# Designing a nanobody against polyhydroxyalkanoic acid synthase

The target was polyhydroxyalkanoic acid synthase.

Target sequence: MSIQIRHSHNKSQEEARKLAEQVAEQMKNEFAMEYRWDGDVLNFQRPGVSGQLMLPPGEVVMDVKLGFLLSAMKPRIEGEVRKFLTQQFG

Starting nanobody, numbered sequentially along the chain: QVQLQESGGGLVQAGGSLRLSCAAAGRTDSLDVVGWFRQAPGKEREFVGTMVLDDGTTYYADSVKGRFIISRDNAKNTVYLQMNSLKPEDTAVYYCAAFRLYRRSGDPLFYWGQGTQVTVSS

Backbone model:
Amino acid sequence: MSIQIRHSHNKSQEEARKLAEQVAEQMKNEFAMEYRWDGDVLNFQRPGVSGQLMLPPGEVVMDVKLGFLLSAMKPRIEGEVRKFLTQQFG
Amino acid sequence: QVQLQESGGGLVQAGGSLRLSCAAAGRTDSLDVVGWFRQAPGKEREFVGTMVLDDGTTYYADSVKGRFIISRDNAKNTVYLQMNSLKPEDTAVYYCAAFRLYRRSGDPLFYWGQGTQVTVSS
Repeated sequence: MSIQIRHSHNKSQEEARKLAEQVAEQMKNEFAMEYRWDGDVLNFQRPGVSGQLMLPPGEVVMDVKLGFLLSAMKPRIEGEVRKFLTQQFG
Repeated sequence: QVQLQESGGGLVQAGGSLRLSCAAAGRTDSLDVVGWFRQAPGKEREFVGTMVLDDGTTYYADSVKGRFIISRDNAKNTVYLQMNSLKPEDTAVYYCAAFRLYRRSGDPLFYWGQGTQVTVSS
């Protein structure tokens, strides 16, 4: 089961990268999500959740995959992720 | 710590029913999800179904949808798996699992029970 979120922004690529890491830190602190940069793609995972945050020009794009145990929480997880993106990118 | 203990397994004829229980003890107030898995001999553990504890939302594997129902006690200490219209392919050891979505310092994100055997004869 997957979630895809696109969020527009007017930040430079350098600023977008810093904000993306702040989103990843929120996810680490709230959901115990570990993350790692691979070039300009931020990979994240924990048991039951994995995905990527990508930074095309003027956008932040998140793809999130949920394991079966967390499938029933999809709307709640999507809401939390949208909130984090809005808090950081505006 | 959280400890999970399954019960209610046994031998039943095809078409019959069983209700499994998963009793939780310890620091259960922070669990977010309880689910059921099963493992047949020589096979990998497979997903059966899950329930979000605070709102009761459920999700089931296609192979059991419509036949199995997850419910829970209002005290949030016991989750049940009602298994109806049982088939020989439902024969497995059934495991309860609990999962924490939100981080708590030092606590594991998931817990497994010990398992209970269900055998469905033709």

All structures and binding outcomes described here were computed, and none was measured.

## 1. V to W at position 52

With V to W at position 52, in the binder's CDR2 loop, the complex was predicted to form less readily. Neither the starting design nor this candidate could be placed reliably on the target, so no contact explained why the much larger tryptophan fared worse. V52 stayed.

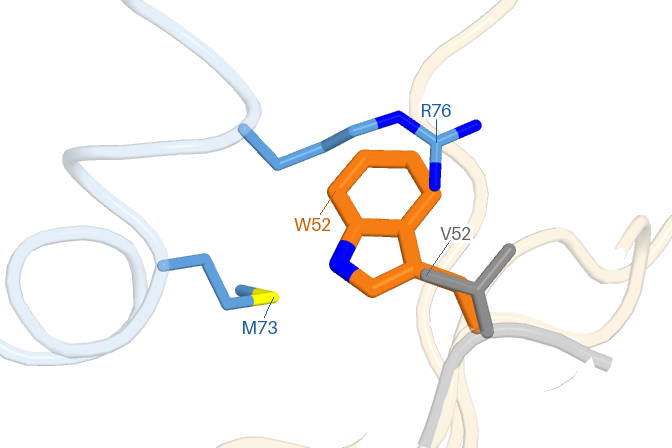
V to W at position 52 near target M73 and R76, with the old binder laid onto the new pose (old side chain gray, new one orange, target residues blue). Throughout, dashed lines are the polar contacts of just the one model drawn; only those that persist from model to model count as bonds in the text.

## 2. T to S at position 57

T to S at position 57 rendered the binder about equally potent in predicted binding. This CDR2 substitution removed a methyl group and kept the hydroxyl. The binding arrangement remained uncertain, and the starting design was retained.

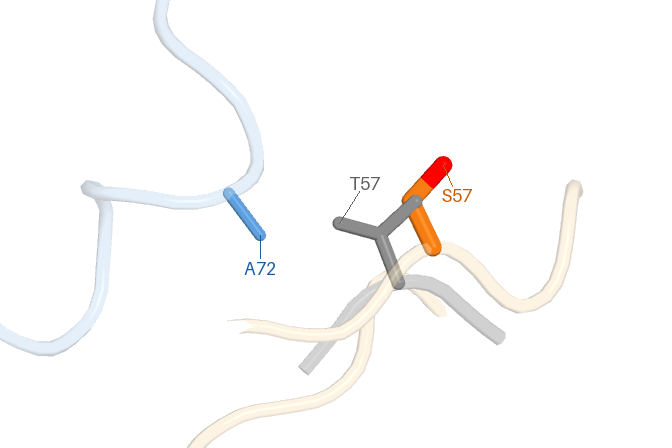
T to S at position 57, with target A72.

## 3. F to R at position 99

The candidate with F to R at position 99 was expected to bind less tightly than the starting design. An aromatic ring in CDR3 gave way to a flexible, positively charged side chain. Losing hydrophobic surface may have mattered, but neither version had a dependable pose to support that idea. F99 was kept.

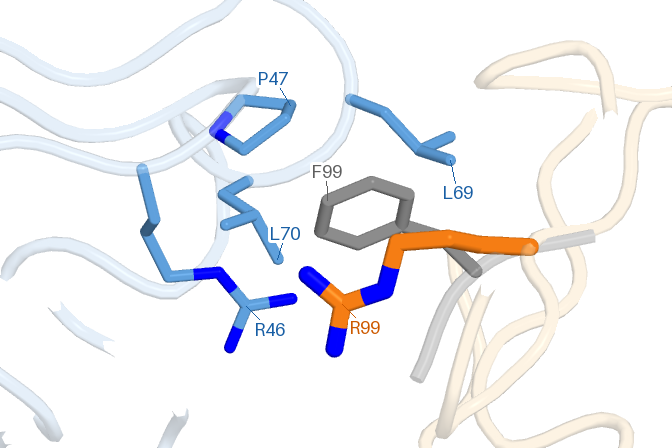
F to R at position 99, with target R46, P47, L69 and L70.

## 4. Y to G at position 59

Our model suggested that Y to G at position 59 enhanced recognition of the target. The binder now adopted a credible pose, in which G59 of CDR2 just grazed target A72.

So faint a contact was unlikely to account for the gain. Perhaps the tyrosine had obstructed the approach to the target's helix, or glycine let the backbone adjust. This candidate became the best design so far.

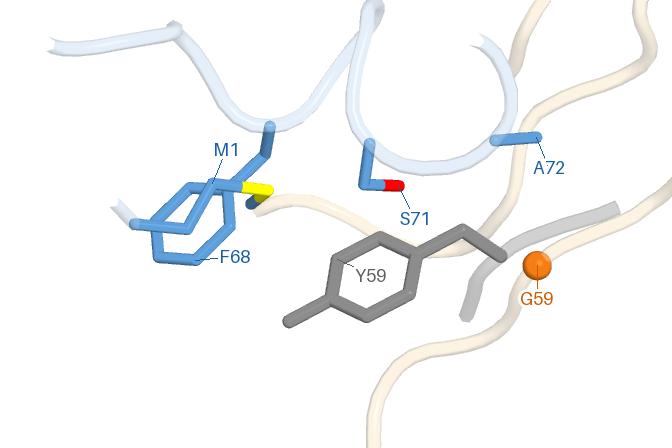
Y to G at position 59, with target M1, F68, S71 and A72.

## 5. G to S at position 35

Here G to S at position 35 was examined, and predicted binding was greatly diminished. G35, in CDR1, had lightly touched target L69, whereas the serine version had no reliable pose. Glycine may have left room for that leucine, room that serine would crowd with a polar hydroxyl. G35 stayed.

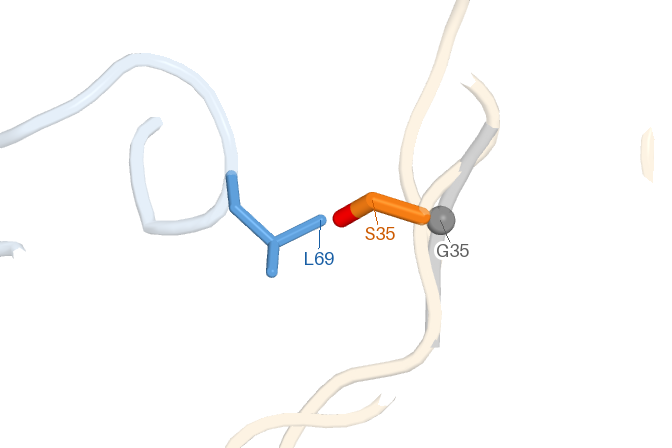
G to S at position 35 near target L69, with the candidate laid onto the earlier design's pose.

## 6. Positions 35, 55 and 103

When the binder took G to E at position 35, D to P at position 55 and R to K at position 103, the modelled complex formed less readily. Beforehand, binder G35 had brushed target L69, and binder D55 had formed a salt bridge with target R76. Binder R103 had hydrogen-bonded to the target backbone at K28 and E30 and rested against A32.

The candidate had no trustworthy pose and was dropped. A charge beside a leucine, a rigid proline or the loss of arginine's branched hydrogen-bonding tip could each have contributed.

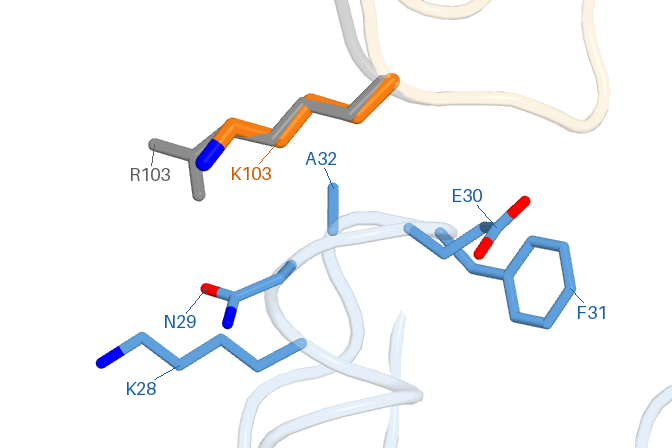
R to K at position 103, with target K28, N29, E30, F31 and A32.

## 7. V to L at position 52

V to L at position 52 made the nanobody a less potent binder in the predictions. Its valine had packed against target A72 and M73, but with leucine the pose became uncertain. Leucine and the earlier tryptophan were both hydrophobic and both larger than valine, suggesting that size was the difficulty. V52 was retained.

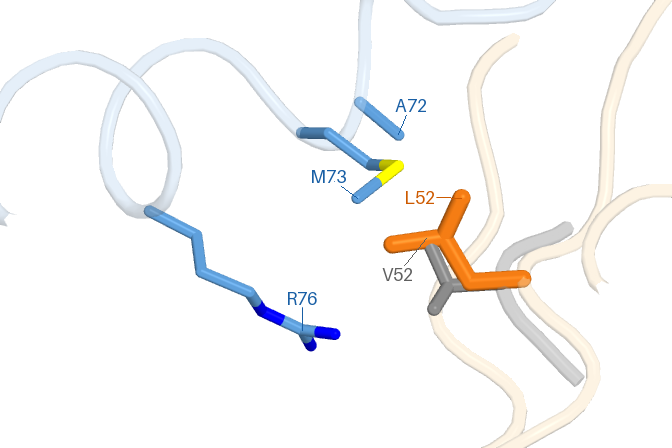
V to L at position 52, with target A72, M73 and R76.

## 8. G to A at position 35

The candidate with G to A at position 35 was predicted to bind less tightly than the best design so far. The pose in which binder G35 skimmed target L69 was no longer well defined. The setback was smaller than with serine, but even a methyl group seemed to be too much here, and glycine stayed.

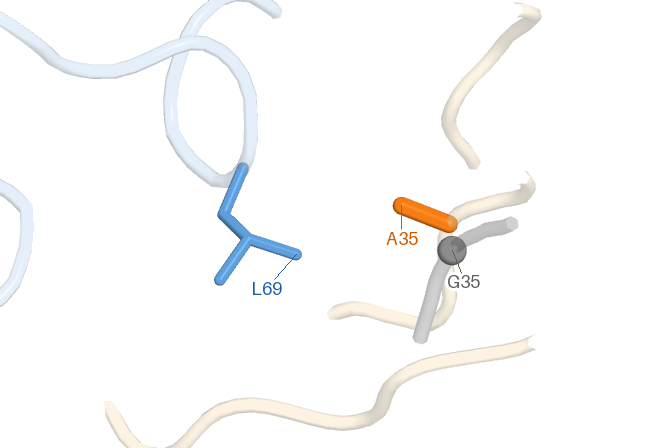
G to A at position 35, with target L69.

## 9. Positions 33, 35 and 99

Our model suggested that V to R at position 33, G to L at position 35 and F to W at position 99 together severely hindered recognition. Binder V33 had packed against target L69 and M73, with binder G35 just reaching L69. Binder F99 had covered target R46, P47, G48, L69 and L70.

No convincing pose remained, and the candidate was discarded. All three substitutions added bulk around target L69, so crowding was plausible, although no single one could be blamed.

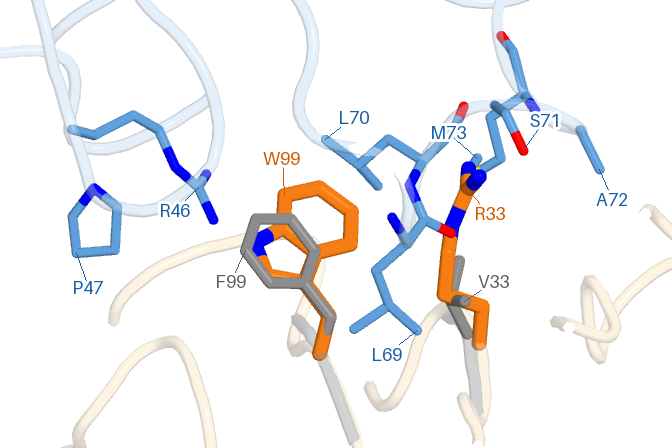
F to W at position 99 and V to R at position 33, laid onto the earlier design's pose, with target R46, P47 and L69 through M73.

## 10. D to E at position 107

This candidate carried D to E at position 107, which left computed binding essentially unaffected. Neither acidic side chain made a lasting contact with the target from this CDR3 position. Elsewhere, binder D32 gained packing against target M73, while binder D55 lost its salt bridge to target R76. These shifts may have offset each other or simply mattered little. D107 was kept.

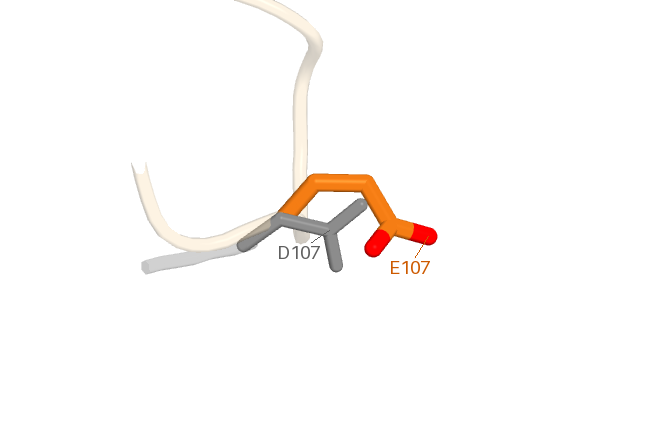
D to E at position 107, with no target residue close enough to be drawn.

## 11. A to F at position 97

With A to F at position 97, the complex was predicted to form far less readily. A97, at the base of CDR3, had made slight contact with target L69, and the phenylalanine version could not be placed with confidence. As at position 35, a light contact apparently did not mean there was space to fill. A97 stayed.

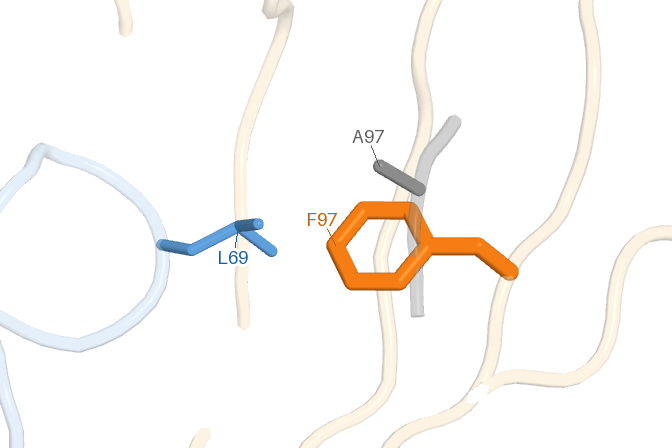
A to F at position 97, with target L69.

## 12. Positions 34, 100 and 110

Together, V to M at position 34, R to S at position 100 and F to E at position 110 rendered the binder more potent in modelled binding. Binder M34 grazed target L69 as valine had. Binder S100 kept the hydrogen bond to target R46, which used the binder's backbone and so did not need arginine. Binder E110 lay against target P47, whereas F110 had packed against L69.

Elsewhere, binder D32 gained packing with target M73, and binder V33 with target L70. Packing was lost between binder T57 and target A72, and between binder F99 and target R46. Removing a ring beside L69 may have let the interface resettle, but no substitution was tested alone. All three were carried forward.

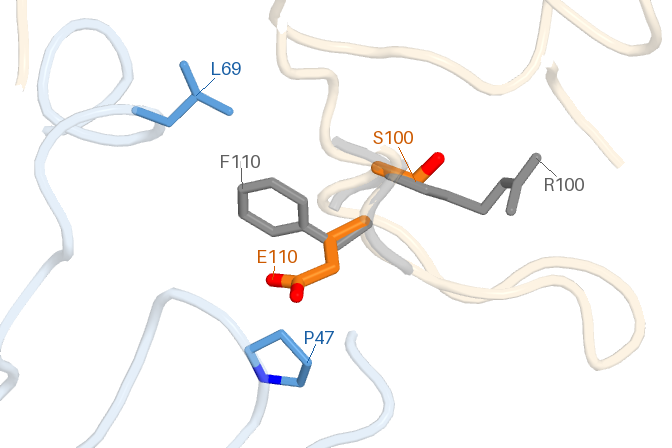
F to E at position 110 and R to S at position 100, with target P47 and L69.

## 13. Positions 33, 57 and 101

The candidate with V to T at position 33, T to V at position 57 and L to T at position 101 was expected to bind far less tightly than the best design so far. Binder V33 had sat against target L69, L70 and M73, while binder T57 had only brushed A72. Binder L101 had packed against target F31, M73 and I77, with a backbone hydrogen bond to R46.

The candidate lacked a reliable pose and was set aside. Putting hydroxyls into two hydrophobic contacts was a likely cause, although the three effects could not be separated.

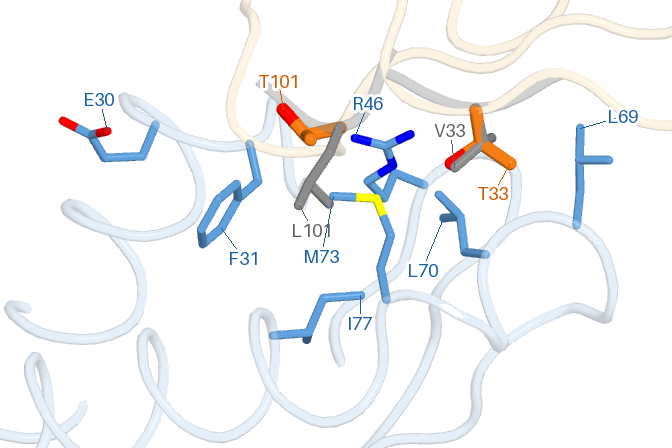
L to T at position 101 and V to T at position 33, laid onto the earlier design's pose, with target residues including F31, L69, L70, M73 and I77.

## 14. F to L at position 99

Our model suggested that F to L at position 99 greatly enhanced recognition. Leucine kept the packing against target P47, L69 and L70 and gave up that with G48. Around it, binder F37, A97 and L101 gained packing against target F68, L69 and L70, respectively. Binder D32 lost its packing with target M73, as did binder L101 with target F31 and I77.

A smaller side chain that was still hydrophobic may have let the target's F68 to L70 stretch seat more closely. That reading also fitted the poorer results with arginine and with the tryptophan-containing combination. This candidate became the best design so far.

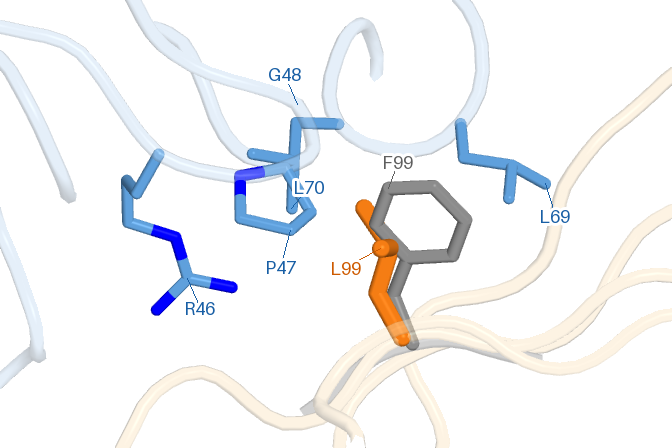
F to L at position 99, with target R46, P47, G48, L69 and L70.

## 15. T to W at position 57

Next came T to W at position 57, and predicted binding was sharply diminished. Binder T57 had made glancing contact with target A72. Tryptophan kept this and added an equally faint touch on target P75. These contacts did not explain so large a drop, though the bulky ring may have been hard to accommodate. T57 stayed.

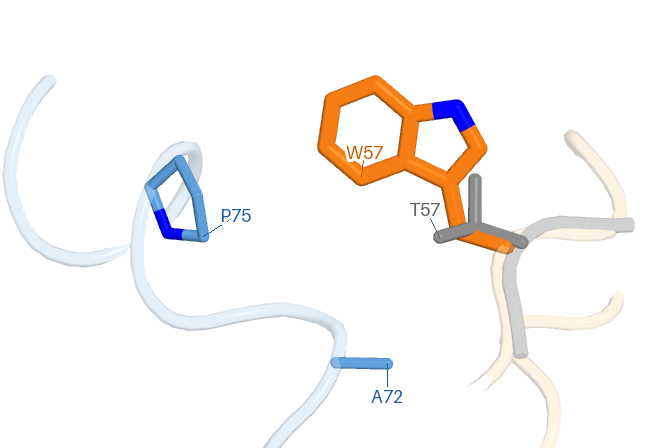
T to W at position 57, with target A72 and P75.

## 16. D to Q at position 55

After D to Q at position 55, the complex was predicted to form about as readily as before. The salt bridge from binder D55 to target R76 gave way to a slight contact from neutral glutamine. That bridge therefore seemed dispensable, perhaps because neighboring binder D54 could also pair with R76. The substitution was not adopted.

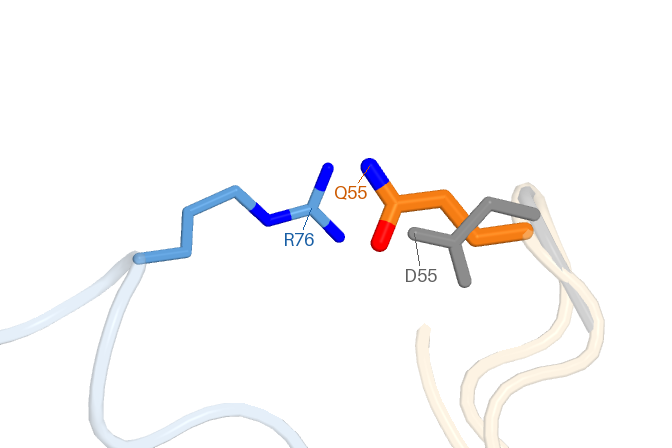
D to Q at position 55, with target R76.

## 17. T to S at position 57

The candidate with T to S at position 57, now made in a changed background, was expected to bind about as well as the best design so far. Both side chains only skimmed target A72, suggesting that threonine's methyl group contributed little. T57 was retained.

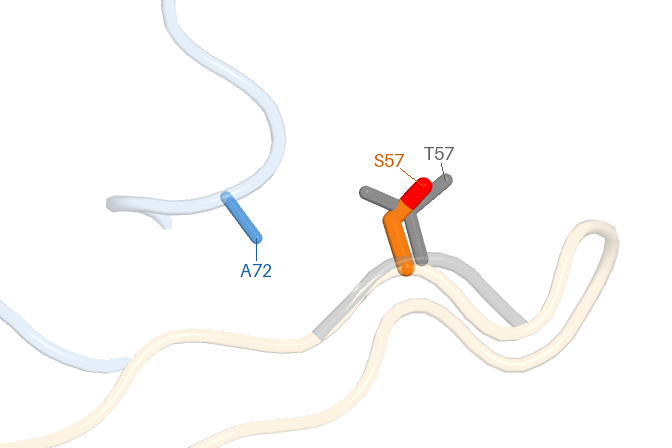
T to S at position 57, beside target A72.

## The resulting design

Candidate 14 was the best overall, with far better predicted binding than the start and a confidently modelled interface. It carried V to M at position 34, Y to G at position 59, F to L at position 99, R to S at position 100 and F to E at position 110.

Final sequence: QVQLQESGGGLVQAGGSLRLSCAAAGRTDSLDVMGWFRQAPGKEREFVGTMVLDDGTTGYADSVKGRFIISRDNAKNTVYLQMNSLKPEDTAVYYCAALSLYRRSGDPLEYWGQGTQVTVSS

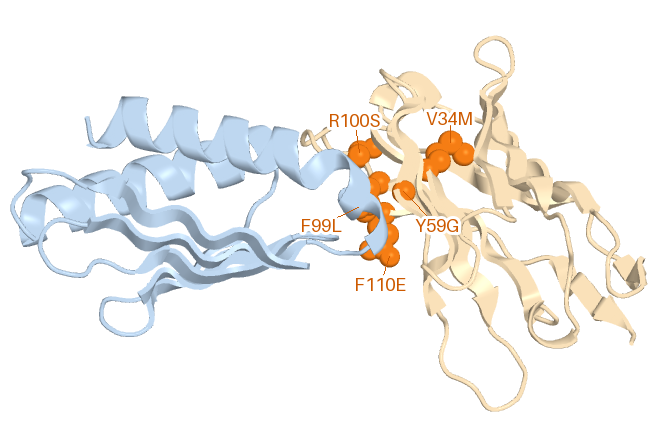
The whole final complex, with the target pale blue, the binder pale orange and the side chains that differ from the start as orange spheres.

## What this target wants from a binder

The predictions favored a close hydrophobic fit around the target's helical residues F68, L69, L70, A72 and M73, along with loop residue P47. Binder V33, V52, A97, L99, L101 and L109 supplied aliphatic side chains, while framework F37 and F47 met target F68. The clearest single gains came from reducing bulk, with leucine at position 99 and glycine at position 59.

Polar contacts completed the modelled interface. Binder T50 hydrogen-bonded to the backbone of target L69, and the backbones of binder S100 and L101 bonded to target R46. Binder R103 engaged the target backbone from K28 to E30, beside binder Y102 on target E30 and F31. Acidic binder residues D54 and D55 paired with target R76, although glutamine served about as well at position 55.

Above all, the predictions favored leaving room for the target's helix, with glycine at binder position 35, alanine at 97, valine at 52 and threonine or serine at 57. They argued against larger side chains at those sites, against arginine at 99 and, less certainly because the substitutions came in groups, against polar residues at 33 and 101.